# Shaping an antibody Fv against a DUF2750 protein

A tryptophan on a β-strand was the landmark of this site, which lay on a DUF2750 domain-containing protein from a Parachlamydiaceae bacterium. Around it were other aromatic side chains, a short helix and several acidic residues.

Target sequence: MIIKCIENRRSSLAIQDQDGVPETDYIRIGKEYVVYGLCQFDDQIDFCVDEEGISSFPIWCLSPFFEIINPLASRYWLCAIKNNDNGQKGLAFGFPELINDYCFYNNLIDGEEEEVQIFRYWKALMDMEFPNNAINKKRKLAMRNG

Starting Fv: VH: QVQLQESGAEVMKPGASVKISCKATGYIDSHTFNEWMKQRPGGGLEYIGEIELFFQETYYNEKFKGKATFTADTSSNTAYMQLSSLTSEDSAVYYCARTFKGEEYWGQGTTLTVSS VL: DIELTQSPATLSVTPGDSVSLSCRASQSVSNKLHWYQQKSHEPPRLLIKYASTRESGIPSRFSGSGSGTDFTLSINSVETEDFGMYFCGQRKSLPRTFGGGTKLEIK

Here is the predicted structure of the unmutated complex.
């Protein structure tokens, strides 16, 4: 799945509580991103994207920030059903460790070496599902020049 | 700058309930955990449990099951802990904590005093 | 539950001294042991994560070592702002547990 950032300020969205969700600077308007995971709970949908050059790990971003450009779900995604104490259910899609390991995302954003390497592995595979995408074109140019 | 702000100090009578809040300001994604800790005067830290903020899945330390209940409002980036059937043993400072981008953030603490 | 035992309970030193604080776990926590400083009327402050990694903004005089069950926090050349309580905490198993603390005080 490829999505395009159309907004990066929560104040520009029709969302009730703008004090609780500050402006994000991890995504850039007009840029396309490969989706490494998708979560839905209640009426909120988040995409897991990687803004290379800002951080070494992916972030979850609100779906209203994006327009879907290529709706093809990754062949590497699994699905998990999440349940909470109130009997509410959610859906998570993504690479195996992202959705099946309760601690994986927190360990990843903490910079744990094992989780970082696991993310880099899945990222490389999922990026290559879109060989003509701008991210993969950058990599091809860097390899040619370097 | 990420900050966690807890609700103000509370003075309660035995048998009452109280709800403590922990609001994050600055950018933090909702796919982190809000942890809750208790510290009695002159004592160490006790882990109460945590809530995963997106799906609102919870873990409770067995010692606090039935005492503490966690909820969250993801649109306001606020976590809540309710303490029920208060006794003098619940008098403590209560902290929230979250991890984001390899950094750990703590609230300023909420002092709860339960007295007859 | 994993029990964390800190020693000594109190450590009296003069500024400029070097000290070591011990934390022992009742079972292996791998490298999932963190060190916290707490001053009076303040929340805990993470100093060292994963046994040996300094948190952002922590002075280089703080260092951590160990793995498994035996862990050490070292402070080289103690400064006046270093006096206070020091706790270890583990993230290997739920529930998280913390040591009883070591008080670092002026001699």
């Amino acid at each position: 799945m490829i999505i395009k950032c159309i907004e990066n300020r929560r104040s520009s969205l029709a969302i009730q509580d703008q004090d609780g969700v500050p402006e994000t600077d991890y995504i850039r308007i007009g840029k396309e991103y490969v989706v490494y995971g998708l979560c839905q709970f209640d009426d909120q949908i988040d995409f897991c994207v990687d803004e290379e050059g800002i951080s070494s790990f992916p972030i979850w971003c609100l779906s209203p920030f994006f327009e879907i450009i290529n709706p093809l779900a990754s062949r590497y995604w699994l699905c998990a059903i999440k349940n909470n104490d109130n009997g509410q259910k959610g859906l998570a899609f993504g690479f195996p460790e992202l959705i099946n390991d309760y601690c994986f995302y927190n360990n990843l954003i903490d910079g744990e070496e094992e989780e970082v390497q696991i993310f880099r592995y899945w990222k490389a595979l999922m990026d290559m599902e879109f060989p003509n995408n701008a991210i993969n074109k950058k990599r091809k140019l860097a390899m040619r020049n370097g | 700058q990420v900050q966690l702000q807890e609700s103000g100090a509370e003075v309660m009578k035995p048998g009452a309930s109280v709800k403590i809040s922990c609001k994050a300001t600055g950018y933090i994604d909702s796919h982190t955990f809000n942890e809750w800790m208790k510290q009695r005067p002159g004592g160490g830290l006790e882990y109460i449990g945590e809530i995963e903020l997106f799906f609102q899945e919870t873990y409770y330390n067995e010692k606090f099951k039935g005492k503490a209940t966690f909820t969250a409002d993801t649109s306001s980036n606020t976590a809540y802990m309710q303490l029920s059937s208060l006794t003098s043993e619940d008098s403590a400072v209560y902290y929230c904590a979250r991890t984001f981008k390899g950094e750990e953030y703590w609230g300023q603490g909420t002092t709860l005093t339960v007295s007859s | 539950d994993i029990e964390l035992t800190q020693s000594p309970a109190t450590l009296s030193v003069t500024p400029g001294d070097s000290v070591s604080l011990s934390c022992r776990a009742s079972q292996s926590v791998s490298n999932k042991l963190h060190w916290y400083q707490q001053k009076s009327h303040e929340p805990p402050r993470l100093l060292i994560k994963y046994a040996s990694t300094r948190e952002s903004g922590i002075p280089s005089r703080f260092s951590g070592s160990g793995s498994g069950t035996d862990f050490t926090l070292s402070i080289n050349s103690v400064e006046t702002e270093d006096f206070g309580m020091y706790f270890c905490g583990q993230r290997k198993s739920l529930p998280r547990t913390f040591g009883g603390g070591t008080k670092l005080e002026i001699k």

Every structure and binding outcome here was computed, and none was measured. Antibody residues are marked HC (heavy chain) or LC (light chain), and unmarked residues belong to the target. Numbering is sequential along each chain and follows no antibody scheme. The starting Fv served as the initial running best.

## 1. HC E57Q + HC F100W

HC E57, in CDR-H2, rested against target K82, while HC F100, in CDR-H3, only grazed Y26 and I109. The modelled interaction got stronger, and this mutant became the running best.

HC Q57 kept the K82 contact and hydrogen-bonded to the N83 backbone, and HC W100 settled against I59 and I109. An amide can donate a hydrogen bond where a carboxylate cannot, and an indole reaches farther than a phenyl ring. Either could have helped.

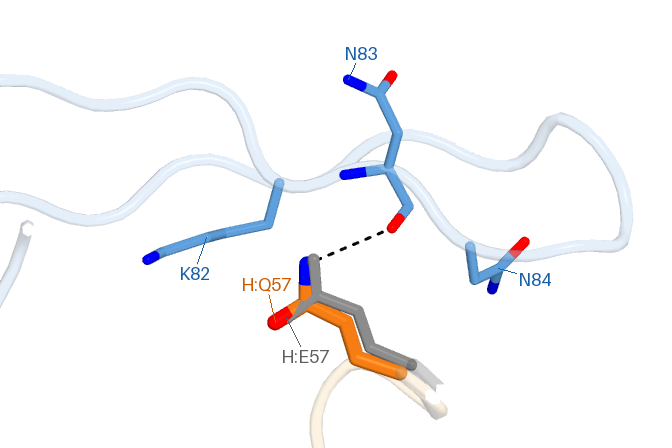
HC E57Q near target K82, N83 and N84, with the old side chain in gray, the new one in orange and target residues in blue. The close-ups each come from a single predicted structure, whose polar contacts are dashed; a bond that most other predictions lack is treated as absent in the text.

## 2. HC E52I + HC Q57L

In CDR-H2, HC E52 had no lasting target contact, whereas HC Q57 touched K82 and bonded to the N83 backbone. The predicted effect was strongly negative.

The mutant could not be placed reliably, so its contacts offered no explanation. Leucine cannot make the amide's hydrogen bond, but replacing HC E52 might also have disturbed the loop.

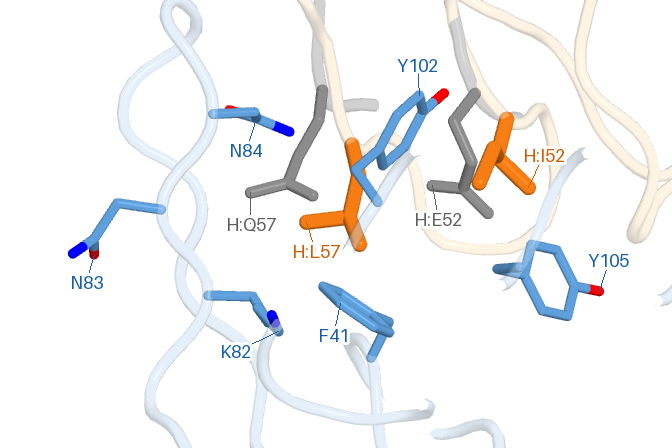
HC Q57L and HC E52I with target residues including K82, N83 and Y102.

## 3. HC Q56E + HC Q57E + HC K101P

HC Q56 brushed F41, N84 and Q88, HC Q57 held the N83 backbone, and HC K101 in CDR-H3 lay on F57. This mutant was expected to be a much weaker binder.

HC E56 remained peripheral, HC E57 touched only K82, and HC P101 still met F57. Hydrogen bonds also vanished between the HC F55 backbone and N84, and between LC Y50 and E112. Extra negative charge near target D85 may have been unwelcome, and proline may have constrained CDR-H3.

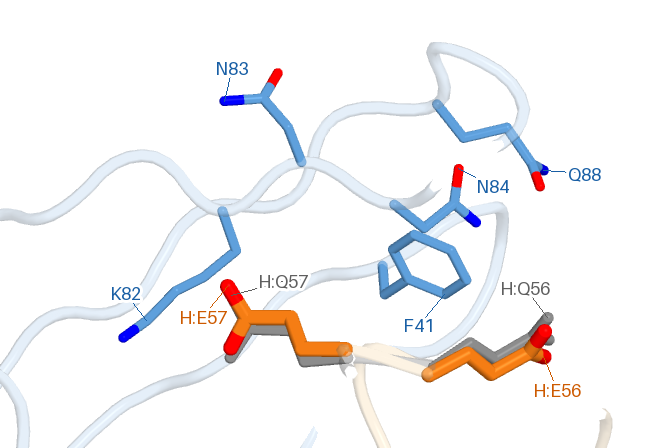
HC Q57E and HC Q56E beside target F41, K82, N83, N84 and Q88.

## 4. HC Q56K + HC T99V + HC K101L

HC Q56 lay at the edge of F41, HC T99 in CDR-H3 skimmed I109 and D110, and HC K101 leaned on F57. The predicted effect was positive, and all three changes were carried into the new running best.

HC K56 packed against F41, and HC V99 against I109 and D110. HC L101 touched Y26, F57 and I109, forming a backbone-to-backbone hydrogen bond with I109. CDR-H1 gained contacts with I59, C103 and Y105. Nonpolar side chains plausibly suited the oily patch facing CDR-H3, although no change was tested alone.

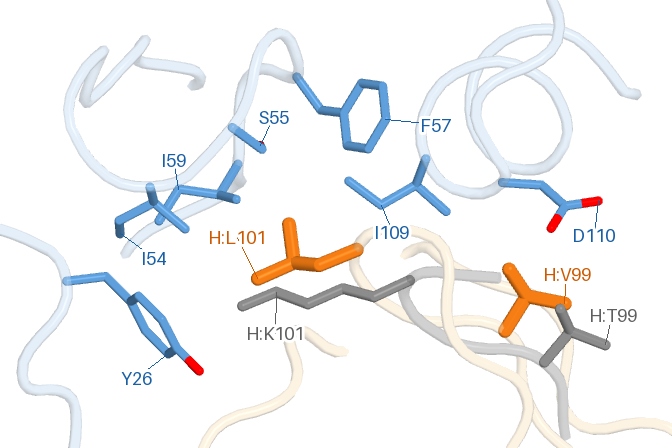
HC K101L and HC T99V among target residues including Y26, F57, I109 and D110.

## 5. HC D29W + HC V99M

HC D29, in CDR-H1, lay against W60 and Y105, hydrogen-bonding to Y105 and the W60 backbone. HC V99 sat on I109 and D110. With these changes, the modelled interaction got far weaker.

HC W29 found no stable partner, and HC M99 retained only D110. Nearby, HC Y27 lost E23, I59 and its bond to the W60 backbone. A bulky ring in place of a small polar anchor probably unsettled CDR-H1.

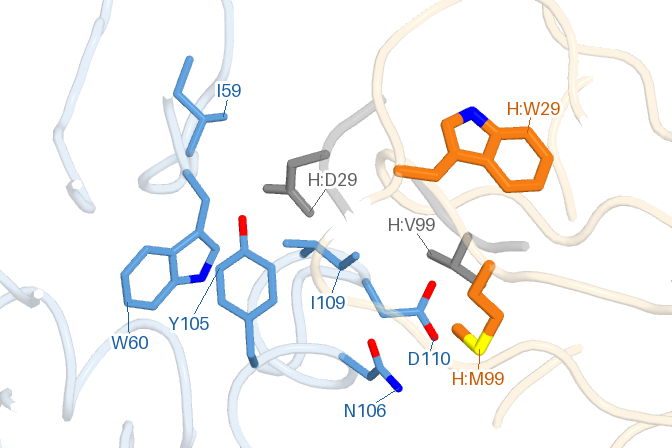
HC V99M and HC D29W with target residues including W60, Y105, I109 and D110.

## 6. HC D29N + HC L101Y

HC D29 bridged W60 and Y105, while HC L101 touched Y26, F57 and I109. A much weaker binder was predicted.

HC N29 kept the W60 backbone bond but lost Y105. HC Y101 lay on F57 and I59 without the backbone bond to I109, and HC Y27 again let go of the W60 backbone. Even an amide of similar size seemed a poor substitute for the carboxylate, though the tyrosine may have shared responsibility.

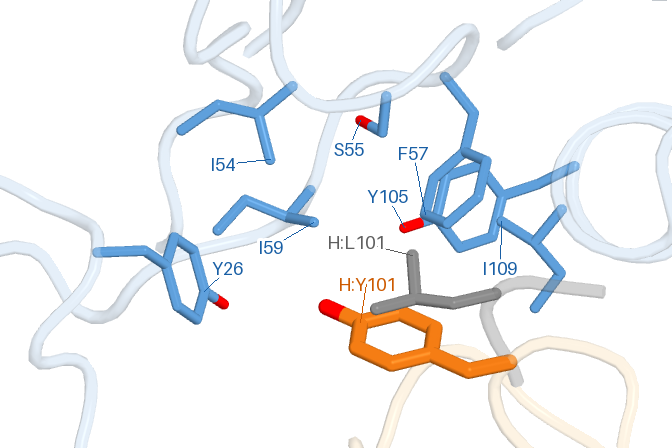
HC L101Y near target residues including Y26, F57, I59 and I109.

## 7. HC G102F + LC K49G

HC G102, in CDR-H3, made a backbone hydrogen bond with I109, and framework residue LC K49 only just reached D110. The modelled interaction got weaker.

HC F102 kept that bond and added contacts with F57, D110 and G111, while LC G49 had no steady contact. The added packing did not explain the decline. The loop may have needed glycine's flexibility, or the lysine's charge near D110 may have mattered.

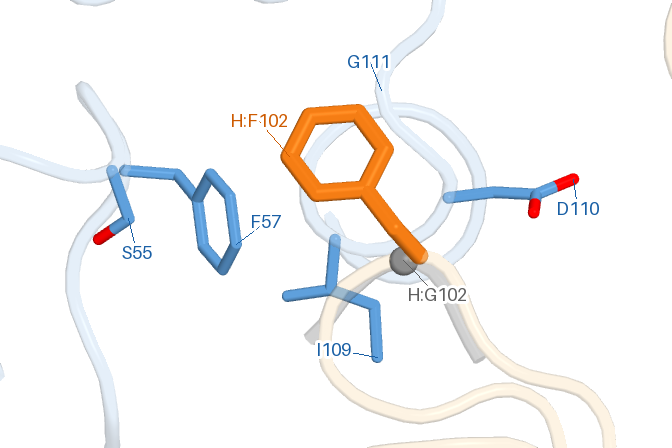
HC G102F beside target S55, F57, I109, D110 and G111.

## 8. HC Y59F + LC K32I

HC Y59, in CDR-H2, grazed Y102, and LC K32 in CDR-L1 formed a salt bridge with E112. The predicted effect was roughly neutral, and the running best stayed in place.

HC F59 still grazed Y102, LC I32 lost touch with the target, and HC Y27 picked up P22. The salt bridge appeared dispensable, perhaps because water competes well for charges at an interface's edge.

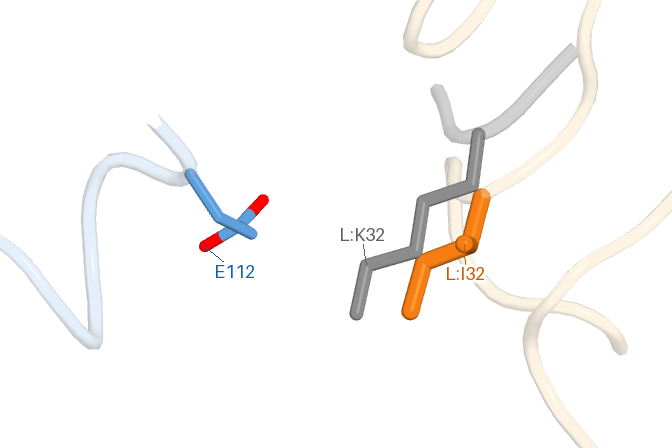
LC K32I opposite target E112.

## 9. HC H31I + HC F54N + LC Y50R

HC H31, in CDR-H1, touched C39, W60 and Y105 and hydrogen-bonded to D46. HC F54, in CDR-H2, covered C39, Q40, F41, Q44 and D46. LC Y50, in CDR-L2, bonded to D110 and lay against E112. The predicted effect was severely negative.

No dependable bound arrangement emerged. Removing both a hydrogen-bonding imidazole and a well-packed phenyl ring probably undermined the grip on the strands, but the contributions could not be separated.

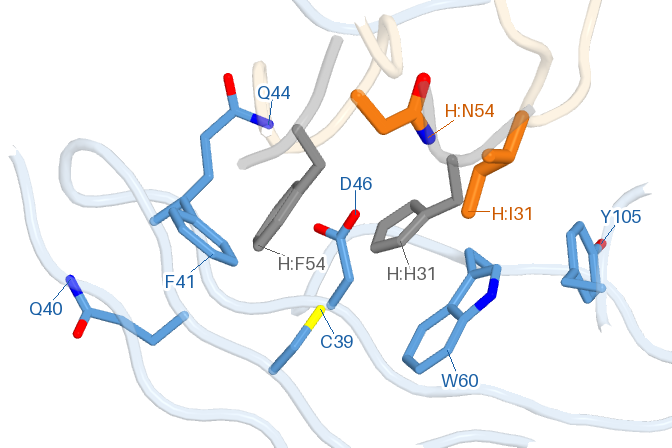
HC F54N and HC H31I with target residues including C39, F41, D46 and W60.

## 10. HC T32W + HC F54Y + LC Y50F

HC T32, in CDR-H1, nestled against Y105 and I109. HC F54 lay across the strands, and LC Y50 bonded to D110. This mutant was expected to bind far more weakly.

HC W32 had no steady contact, and LC F50 packed without hydrogen bonding. HC Y54 gained bonds to the backbone of C39, Q40, F41 and Q44. Meanwhile HC Y27 lost its W60 bond, and HC S30 replaced HC H31 in bonding to D46. The indole may have displaced CDR-H1, or the buried hydroxyl may have cost more than its bonds returned.

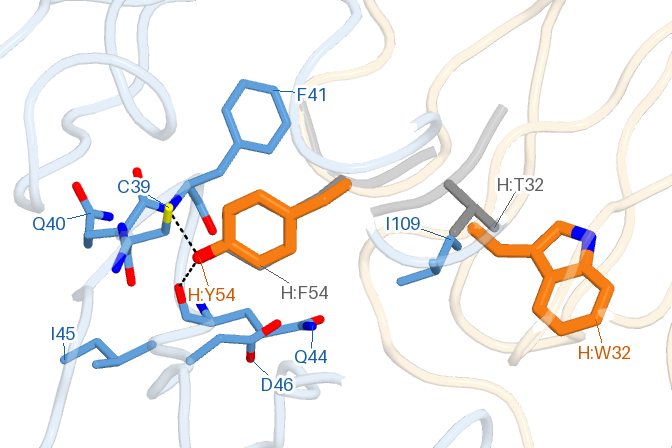
HC F54Y and HC T32W with target residues including C39, Q40, F41, Q44 and I109.

## 11. HC F33P + HC F55W + LC V29I

HC F33, in CDR-H1, packed against Y102, C103 and N106, with a backbone bond to N106. HC F55, in CDR-H2, fitted among C39, F41, K82, G90, L91 and A92. LC V29, in CDR-L1, had no regular contact. The modelled interaction weakened sharply.

HC P33 retained only packing against N106, and HC E50 lost its bond to Y102. HC W55 traded L91 for Q40, while LC I29 stayed clear. Proline, lacking both an aromatic ring and a backbone NH, was a plausible cause, as was crowding by the indole.

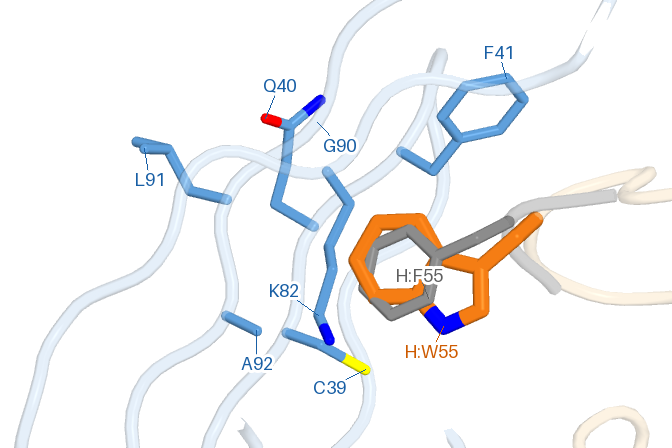
HC F55W among target C39, Q40, F41, K82, G90, L91 and A92.

## 12. HC T58N + HC Y59I + LC K49R

HC T58, in CDR-H2, hydrogen-bonded to D85, while HC Y59 and LC K49 lightly touched Y102 and D110, respectively. The mutant was expected to be a weaker binder.

HC N58 preserved the D85 bond, HC I59 packed against Y102, and LC R49 formed a salt bridge with D110 and bonded to its backbone. However, HC T32 lost Y105 and I109, and HC Y27 lost I59. Gains at the rim may have come at the expense of central packing.

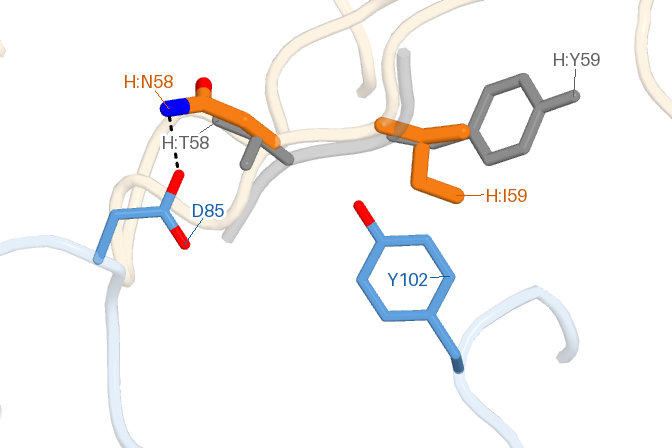
HC T58N and HC Y59I beside target D85 and Y102.

## 13. HC G26S + HC Y59L + HC V99W

HC G26, in CDR-H1, brushed P22, HC Y59 brushed Y102, and HC V99 packed against I109 and D110. The predicted effect was negative.

HC S26 had no lasting contact, and HC L59 packed against Y102. HC W99 bonded to D110 but abandoned I109, as methionine had. HC D29 and HC T32 both lost their packing on Y105, suggesting that a large residue at HC 99 fitted poorly against the helix.

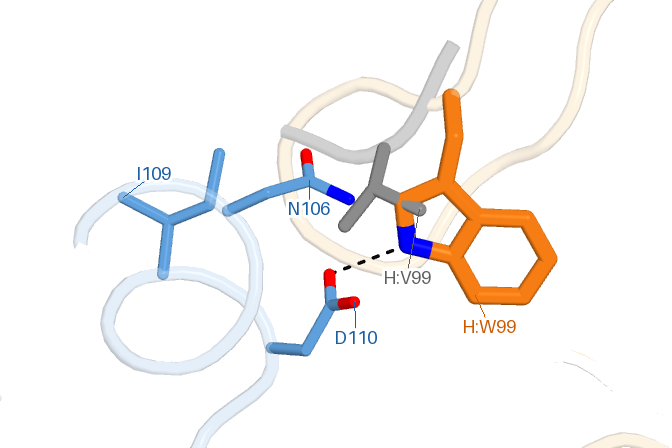
HC V99W near target N106, I109 and D110.

## 14. HC L101F + LC Y50F

HC L101 touched Y26, F57 and I109, and LC Y50 hydrogen-bonded to D110. The modelled interaction was essentially unchanged, so neither change was kept.

HC F101 spread across Y26, S55, F57 and I59 but gave up I109, including the backbone bond. LC F50 still lay against D110 and E112. Broader packing may have offset the lost bonds. The result also made LC Y50F an unlikely sole cause of the decline in mutant 10.

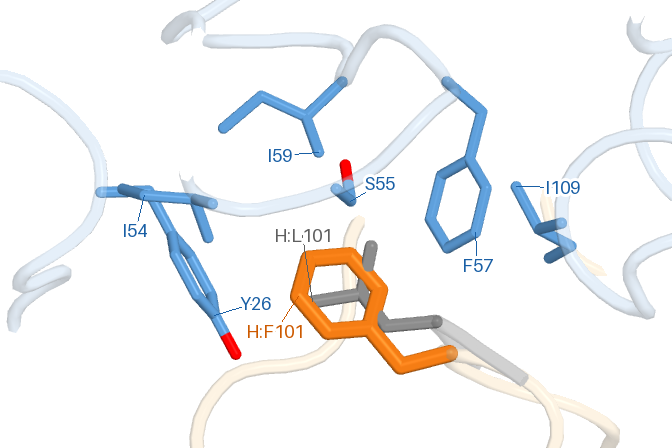
HC L101F among target residues including Y26, S55, F57 and I59.

## 15. HC V99I + HC L101I + LC Y50N

HC V99 and HC L101 both met I109, with the leucine also reaching Y26 and F57. LC Y50 lay over D110 and E112. Predicted binding stayed about level, and the running best was retained.

HC I99 reproduced valine's contacts, and HC I101 kept F57 and the backbone bond to I109. LC N50 bonded to E112, while LC K49 gained a salt bridge with D110. Similar nonpolar shapes seemed acceptable in CDR-H3, and the acidic edge apparently accommodated different partners.

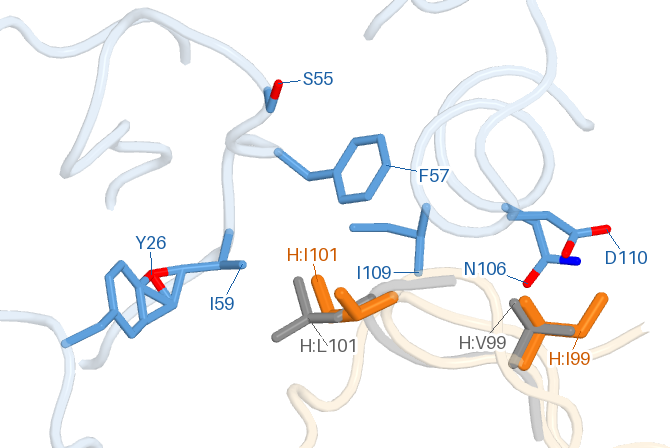
HC L101I and HC V99I with target residues including Y26, F57, I109 and D110.

## 16. HC F55W + HC Q57E

HC F55 occupied the surface between F41 and the strand carrying G90 to A92, and HC Q57 bonded to the N83 backbone. The modelled interaction got much weaker.

HC W55 lost L91, and HC E57 made only glancing contacts. HC T32 lost Y105 and I109, and HC F33 lost C103. Each change had already appeared in a mutant predicted to be much weaker, so an oversized ring and the missing amide both remained plausible causes.

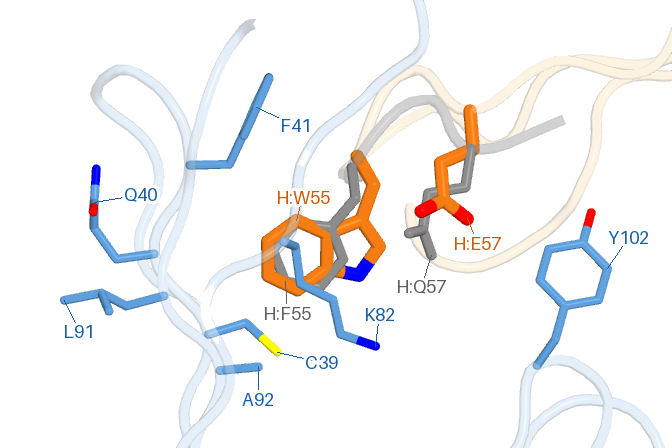
HC F55W and HC Q57E with target residues including F41, K82, L91 and Y102.

## 17. HC Y27H + HC F54L

HC Y27, in CDR-H1, packed against E23, T24, Y26 and I59 and bonded to the W60 backbone. HC F54 covered the strands around F41. The predicted effect was heavily negative.

The complex had no trustworthy pose from which to read contacts. Histidine has less reach than tyrosine, and leucine lacks phenylalanine's flat face, so either change could have loosened an anchor.

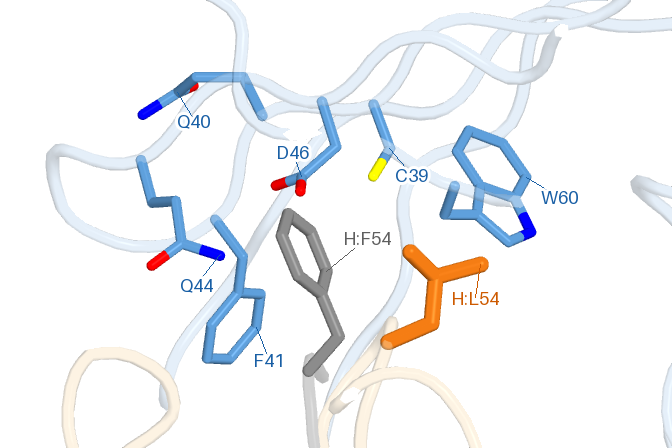
HC F54L beside target C39, Q40, F41, Q44, D46 and W60.

## What the predictions favored

The best design overall was mutant 4, carrying HC Q56K + HC E57Q + HC T99V + HC F100W + HC K101L. It had a confidently modelled interface and was expected to be a much stronger binder than the starting Fv.

Final Fv: VH: QVQLQESGAEVMKPGASVKISCKATGYIDSHTFNEWMKQRPGGGLEYIGEIELFFKQTYYNEKFKGKATFTADTSSNTAYMQLSSLTSEDSAVYYCARVWLGEEYWGQGTTLTVSS VL: DIELTQSPATLSVTPGDSVSLSCRASQSVSNKLHWYQQKSHEPPRLLIKYASTRESGIPSRFSGSGSGTDFTLSINSVETEDFGMYFCGQRKSLPRTFGGGTKLEIK

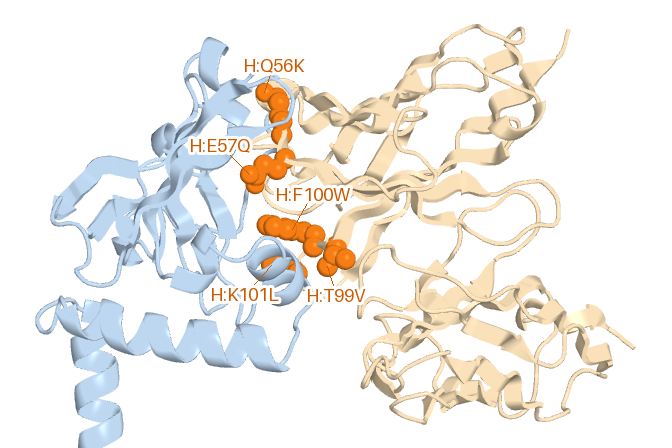
The whole final complex, with the target in pale blue, the binder in pale orange and side chains that differ from the start as orange spheres.

The predictions favored an interface carried by the heavy chain, though every inference came from combined changes. In CDR-H1, they favored keeping HC Y27, HC D29 and HC H31 to hydrogen-bond with the W60 backbone, Y105 and D46, with compact HC T32 and aromatic HC F33 against the helix. In CDR-H2, they favored phenylalanines at HC 54 and HC 55 around C39 and F41, and a neutral amide at HC 57 for the N83 backbone.

The patch formed by Y26, F57, I59 and I109 appeared to want a nonpolar CDR-H3: valine or isoleucine at HC 99, tryptophan at HC 100, and leucine, isoleucine or phenylalanine at HC 101, followed by glycine. Light-chain contacts with D110 and E112 were more forgiving.

The predictions argued against bulky residues at HC 29, HC 32 and HC 99, prolines in the contact loops, acidic residues at HC 56 and HC 57, and replacing either CDR-H2 phenylalanine. Above all, they favored preserving the fit of CDR-H1 against W60 and Y105 over adding bonds at the rim.